The target is an NlpC/P60 domain-containing protein from Bacteroidota.

Target sequence: MLESGITKISLLPVRSEPRQQAELVTQLLFGEMYTIHEKQGEWLRIVTHSDQYSGFINVSQHSPLDARTARDLENSDKSVVLDLVHSITENDRKFPVSIGSILYHFDGVTARIGKDKYHFSGKTIPSGQGFGQPDMIIKLAMKLLHAPYLWGGRGPFGIDCSGFVQLVYRCAGVELPRDAWQQAATGKTLHFIHEARAGDLAFFSNEEGRIIHVGMLMGDGTIIHASGMVRIDTIDHYGIFRKDIRKYSHQLRIIKRIL

Starting nanobody (VHH), numbered sequentially along the chain: QVQLVESGGGSVQAGGSLRLSCAASGTISNIVFMGWFRQAPGKEREGVAALQLIFGDPYYADSVKGRFTVSLDNAKNTVYLQMNSLKPEDTALYYCAAMEAGTSKPLSKYLYDYWGQGTQVTVSA

All structures and effects here come from comparing computed models of the interface, and none is measured.

Round 1 makes two replacements in the starting nanobody, Pro58Arg in CDR2 and Gly102Arg in CDR3, and predicted affinity is far lower. Beforehand, the backbone of Pro58 hydrogen-bonds to target Arg210, and Gly102 pairs backbone to backbone with target Gln52 and Ser54. The variant cannot be placed reliably. Crowding at 102 or repulsion from Arg210 could be responsible, but the two cannot be separated.

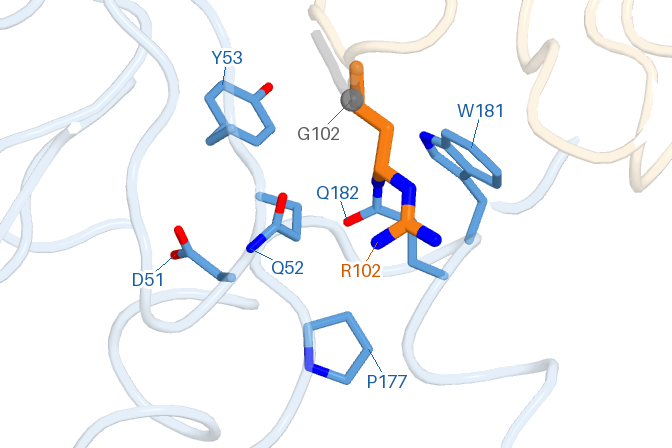
Gly102Arg near target Gln52, Tyr53 and Trp181, with the old side chain gray, the new one orange and target residues blue. Throughout, dashed lines are the polar contacts of just the one model drawn; only those that persist from model to model count as bonds in the text.

Round 2 tries Tyr59Leu and Gly102Gln, which together underperform the starting design in silico. Binder Tyr59 originally lies against target Arg210, and leucine lacks the aromatic face that often suits an arginine. Glutamine also adds bulk where the two backbones meet. Either could matter, though the model finds no dependable arrangement to inspect.

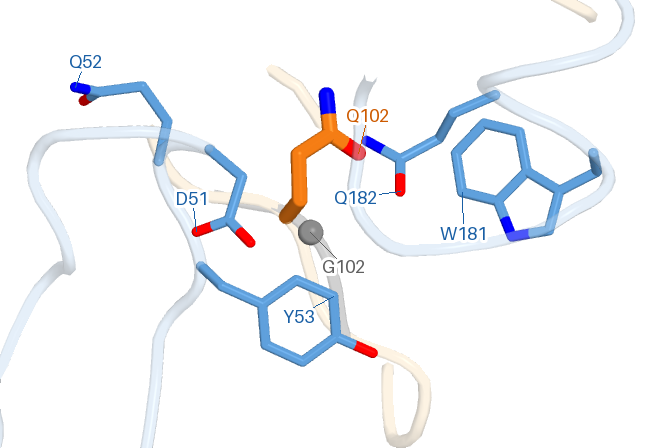
Gly102Gln beside target Gln52, Tyr53, Trp181 and Gln182.

In round 3, Tyr110Pro is made alone in CDR3, and computed binding goes down. The tyrosine rests on target Glu17, Pro18 and Phe56. Proline offers less surface and restricts the backbone, which may unsettle this version of the loop, but the pose is too uncertain to reveal new contacts.

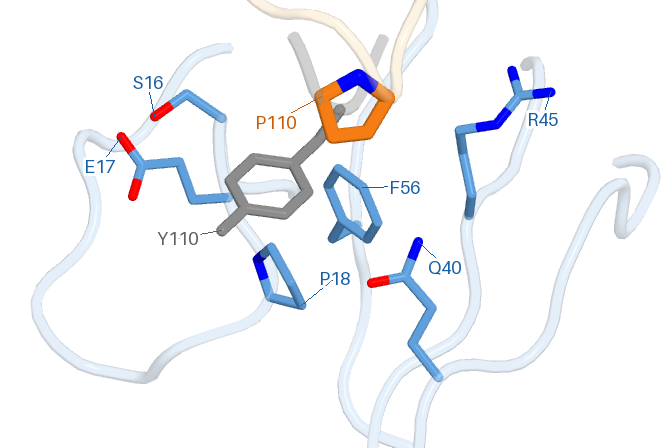
Tyr110Pro with target Glu17, Pro18 and Phe56.

Round 4 introduces Asp113Pro near the end of CDR3. The modelled interaction gets stronger, making this the best design so far. Aspartate forms a salt bridge with target Arg45, whereas proline only grazes it, so the contacts do not explain the gain. One possibility is that proline steadies a useful loop shape.

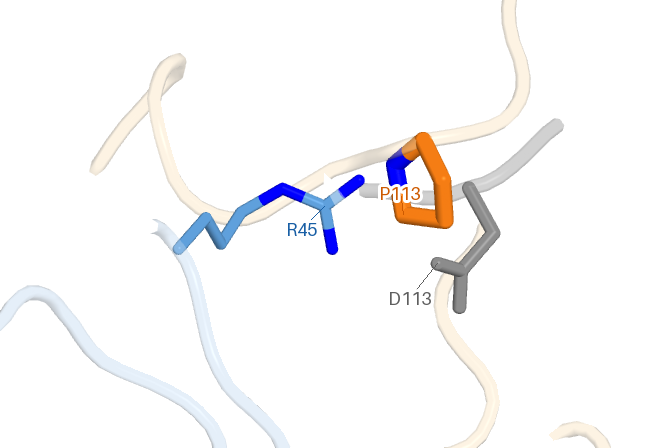
Asp113Pro next to target Arg45.

Round 5 adds Gly102Asn to the Pro113 design, and the result ranks worse. Asparagine keeps the backbone pairing with target Gln52 and Ser54, leans on Tyr53 and hydrogen-bonds to Asp179 and Gln182. Elsewhere, however, binder Phe33, Phe55 and Leu111 lose contact with target Trp181, Ala184 and Ser54, respectively. Fitting a side chain here may shift the nanobody enough to outweigh the local gains, and glycine is retained.

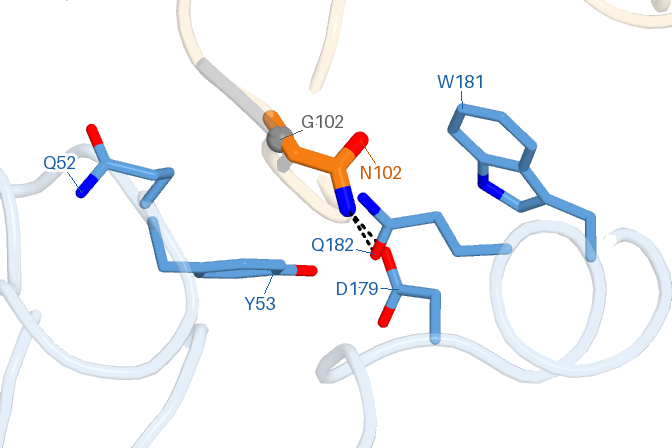
Gly102Asn among target Gln52, Tyr53, Asp179 and Gln182.

With Tyr59Leu and Pro113Leu in round 6, predicted affinity is far lower than for the best design so far. The pair removes both the aromatic ring against target Arg210 and the proline that helped in round 4. No trustworthy pose emerges, so each leucine's share is unknown. Tyr59Leu has now appeared in two unfavorable pairs, but not alone.

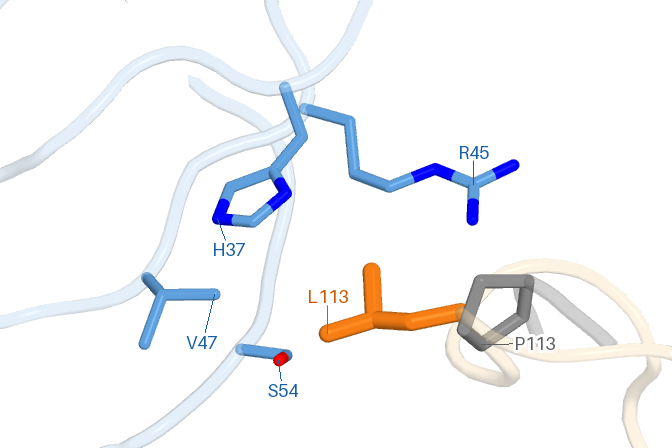
Pro113Leu near target His37, Arg45, Val47 and Ser54.

Round 7 combines Lys105Ala and Tyr110Pro in CDR3. The variant outperforms the Pro113 design in silico, and both replacements are carried forward. Alanine gives up the lysine's salt bridge with target Glu23 and most of its contact with Ser16 and Val25, while binder Ser104 gains a hydrogen bond to Glu23. Pro110 still sits against target Pro18 and Phe56. Because Tyr110Pro alone was unfavorable in round 3, its effect may depend on Ala105 or Pro113, or a gain from Ala105 may simply cover its cost.

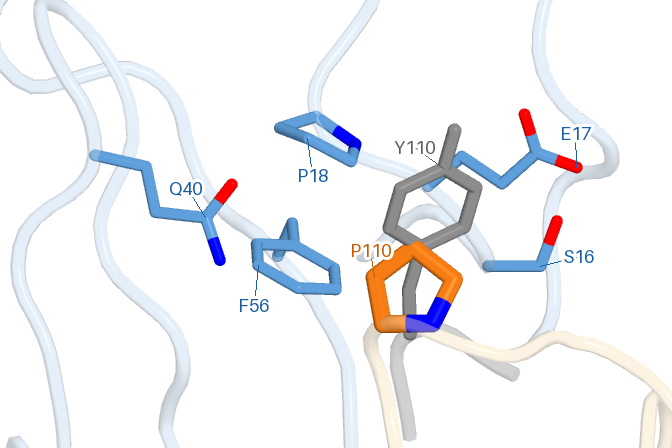
Tyr110Pro alongside target Ser16, Glu17, Pro18 and Phe56.

Round 8 brings Asp57Gly in CDR2 and Leu111Phe in CDR3, and computed binding goes down sharply. In the best design so far, Asp57 touches target Arg210 and Leu111 fits against the target strand from Ser54 to Phe56. Glycine removes an acidic side chain beside a positive charge, and phenylalanine may be too large for the leucine's place. Both explanations are tentative, since the variant has no well-defined position on the target.

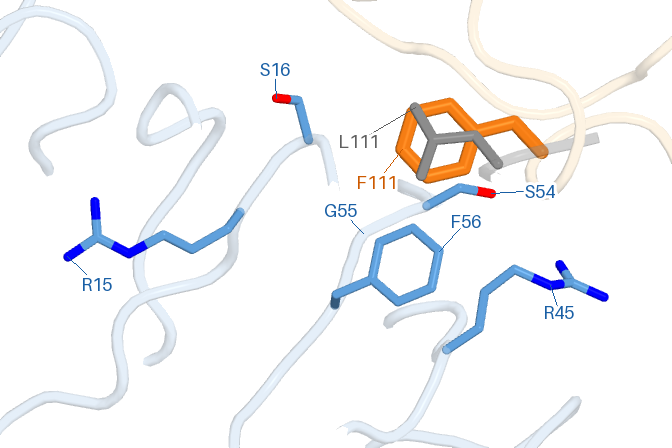
Leu111Phe by target Ser54, Gly55 and Phe56.

Round 9 changes all three loops with Val32Pro, Phe55His and Pro113Arg, and ranks far worse than the round 7 design. Val32 rests on target Trp181, which proline hardly reaches. His55 stays against Trp181 and hydrogen-bonds to its backbone, but lacks the phenylalanine's contact with target Ala185. Arg113, like the proline before it, only brushes target Arg45. Poorer packing, a looser loop and neighboring positive charges are all possible causes.

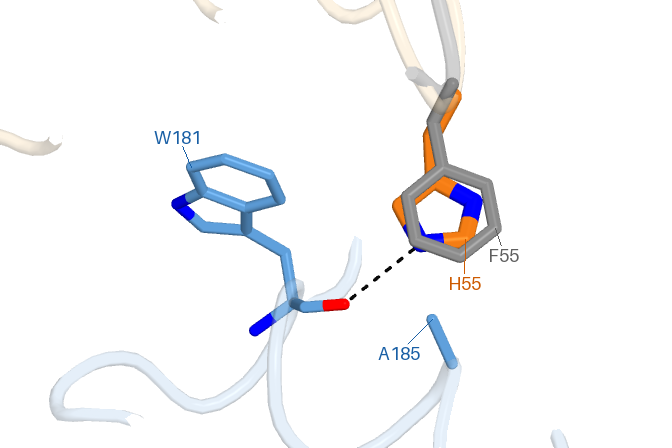
Phe55His with target Trp181 and Ala185.

In round 10, Phe55Asn in CDR2 joins Met99Leu and Glu100Leu in CDR3. Predicted affinity is higher, and all three enter the best design so far. Asn55 keeps only a faint contact with target Trp181, where phenylalanine lay against both Trp181 and Ala185. Neither Met99 nor Glu100 has a lasting target contact; afterward, Leu99 skims target Ser54 and Leu100 still has none. These contacts do not account for the improvement.

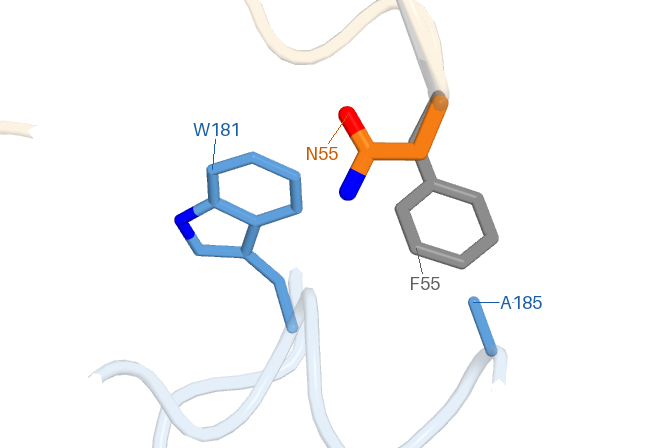
Phe55Asn beside target Trp181 and Ala185.

Round 11 applies Leu53Thr and Ile54Lys in CDR2 with Lys109Arg in CDR3. Computed binding goes up from the round 10 design, so all three are kept. Binder Ile54 contacts target Trp181, but the lysine has no consistent partner, and positions 53 and 109 have none before or after. Any benefit is presumably indirect, perhaps through loop shape or a more polar CDR2 surface.

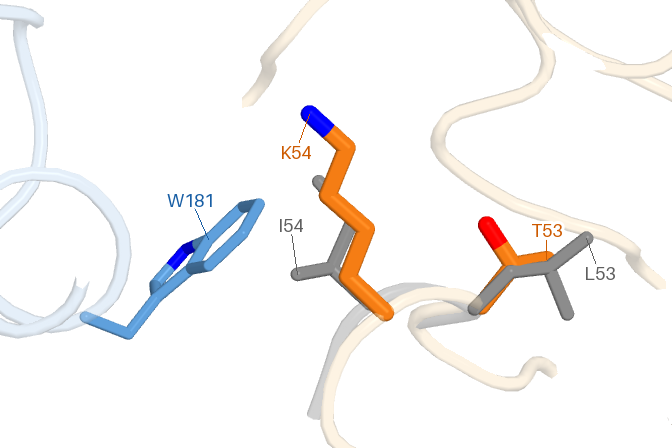
Ile54Lys and Leu53Thr shown with target Trp181.

Round 12 makes Gly102Ala, Ser104Pro and Pro110Tyr, and the modelled interaction gets much weaker than in the round 11 design. Ala102 preserves the backbone pairing and adds contact with target Tyr53. Pro104 lies against target Val25, Tyr53 and Trp151, but loses the serine's hydrogen bonds to Glu23 and Tyr53; proline has neither a hydroxyl nor a backbone NH. Tyr110 meets the same target residues as the proline it replaces, while binder Ala101 loses its hold on target Val47. The missing hydrogen bonds are a plausible cost, though no replacement is isolated.

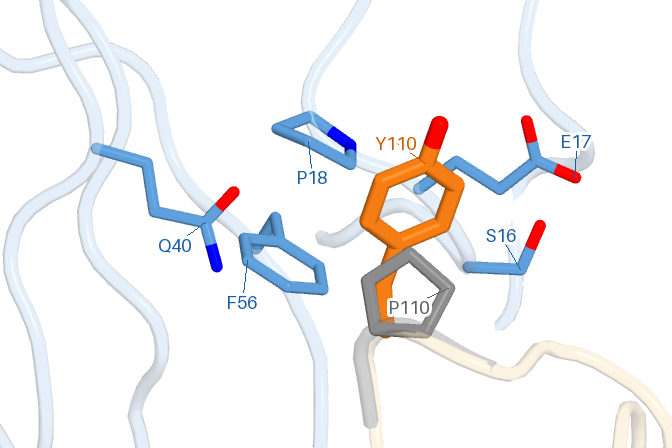
Pro110Tyr near target Glu17, Pro18 and Phe56.

Round 13 tests Pro58Ile, Gly102Ser and Leu111Ala, a set that underperforms the best design so far by a wide margin in silico. It alters the residue whose backbone bonds to target Arg210, puts a side chain at 102 and trims the leucine that covers target Ser54 and Phe56. Several attachment points may suffer at once, but the variant's placement is too doubtful to tell.

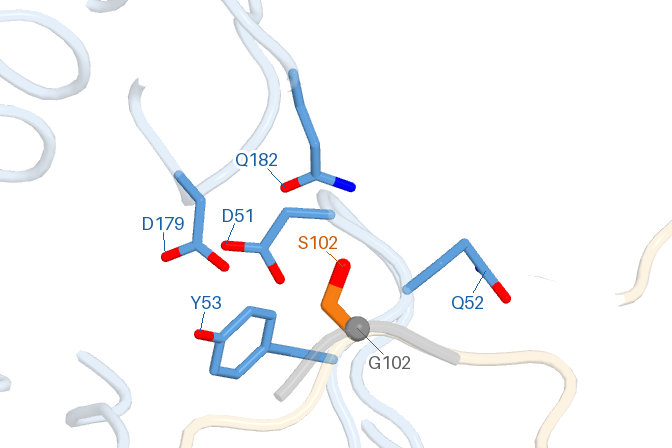
Gly102Ser, with the variant overlaid on the earlier design's pose, near target Gln52, Tyr53 and Asp179.

Round 14 uses Pro58Glu, Gly102Ala and Ser104Thr, and ranks far worse than the round 11 design. Despite its complementary charge, Glu58 scarcely meets target Arg210, and the backbone hydrogen bond there disappears. Ala102 again keeps its pairing and touches target Tyr53, while Thr104 reproduces the serine's contacts with target Glu23, Tyr53 and Trp151. This suggests position 58 or 102 as the source of the loss, without clearing the threonine.

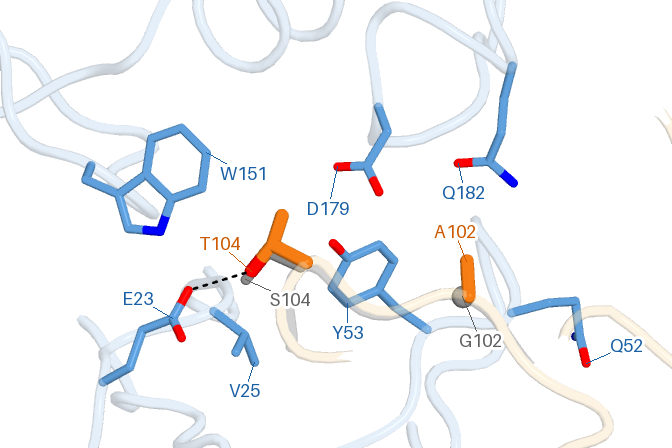
Ser104Thr and Gly102Ala among target Glu23, Gln52, Tyr53 and Trp151.

The overall best is the round 11 design, carrying Leu53Thr, Ile54Lys, Phe55Asn, Met99Leu, Glu100Leu, Lys105Ala, Lys109Arg, Tyr110Pro and Asp113Pro. Its predicted affinity is far higher than that of the starting nanobody, and its interface is modelled with confidence.

Final sequence: QVQLVESGGGSVQAGGSLRLSCAASGTISNIVFMGWFRQAPGKEREGVAALQTKNGDPYYADSVKGRFTVSLDNAKNTVYLQMNSLKPEDTALYYCAALLAGTSAPLSRPLYPYWGQGTQVTVSA

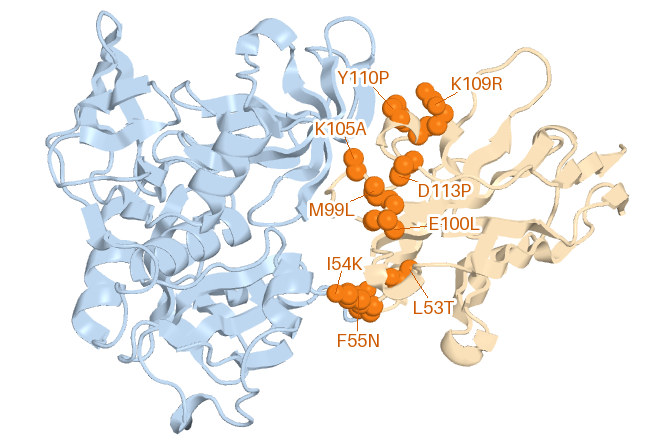
The whole final complex, with the target pale blue, the binder pale orange and side chains that differ from the start as orange spheres.

For this target, the predictions favor a CDR3 that lies close along the target strand from Gln52 to Phe56. Binder Gly102 supplies the backbone pairing, with small Ala101 beside it against target Val47 and Ser54. At binder 104, a small hydroxyl-bearing residue reaches target Glu23, bonds through its backbone to Tyr53 and rests on Trp151. Binder Ser108 hydrogen-bonds to the backbone of target Ser16, and nonpolar Pro110 and Leu111 cover the patch around target Pro18 and Phe56. Proline is preferred over aspartate at binder 113, and neither starting salt bridge is needed in the models.

Outside CDR3, the favored design keeps binder Asp57, Pro58 and Tyr59, an acidic, a rigid and an aromatic residue, around target Arg210. Binder Val32 and Gln52 rest on target Trp181, while binder positions 54 and 55 can be polar. The clearest thing to avoid is a side chain at binder 102: every variant with one ranks worse, even when it adds hydrogen bonds, although only asparagine is tested alone. Replacements at binder 32, 57 to 59, 104 and 111 also look unfavorable in the predictions, but that evidence comes entirely from combinations.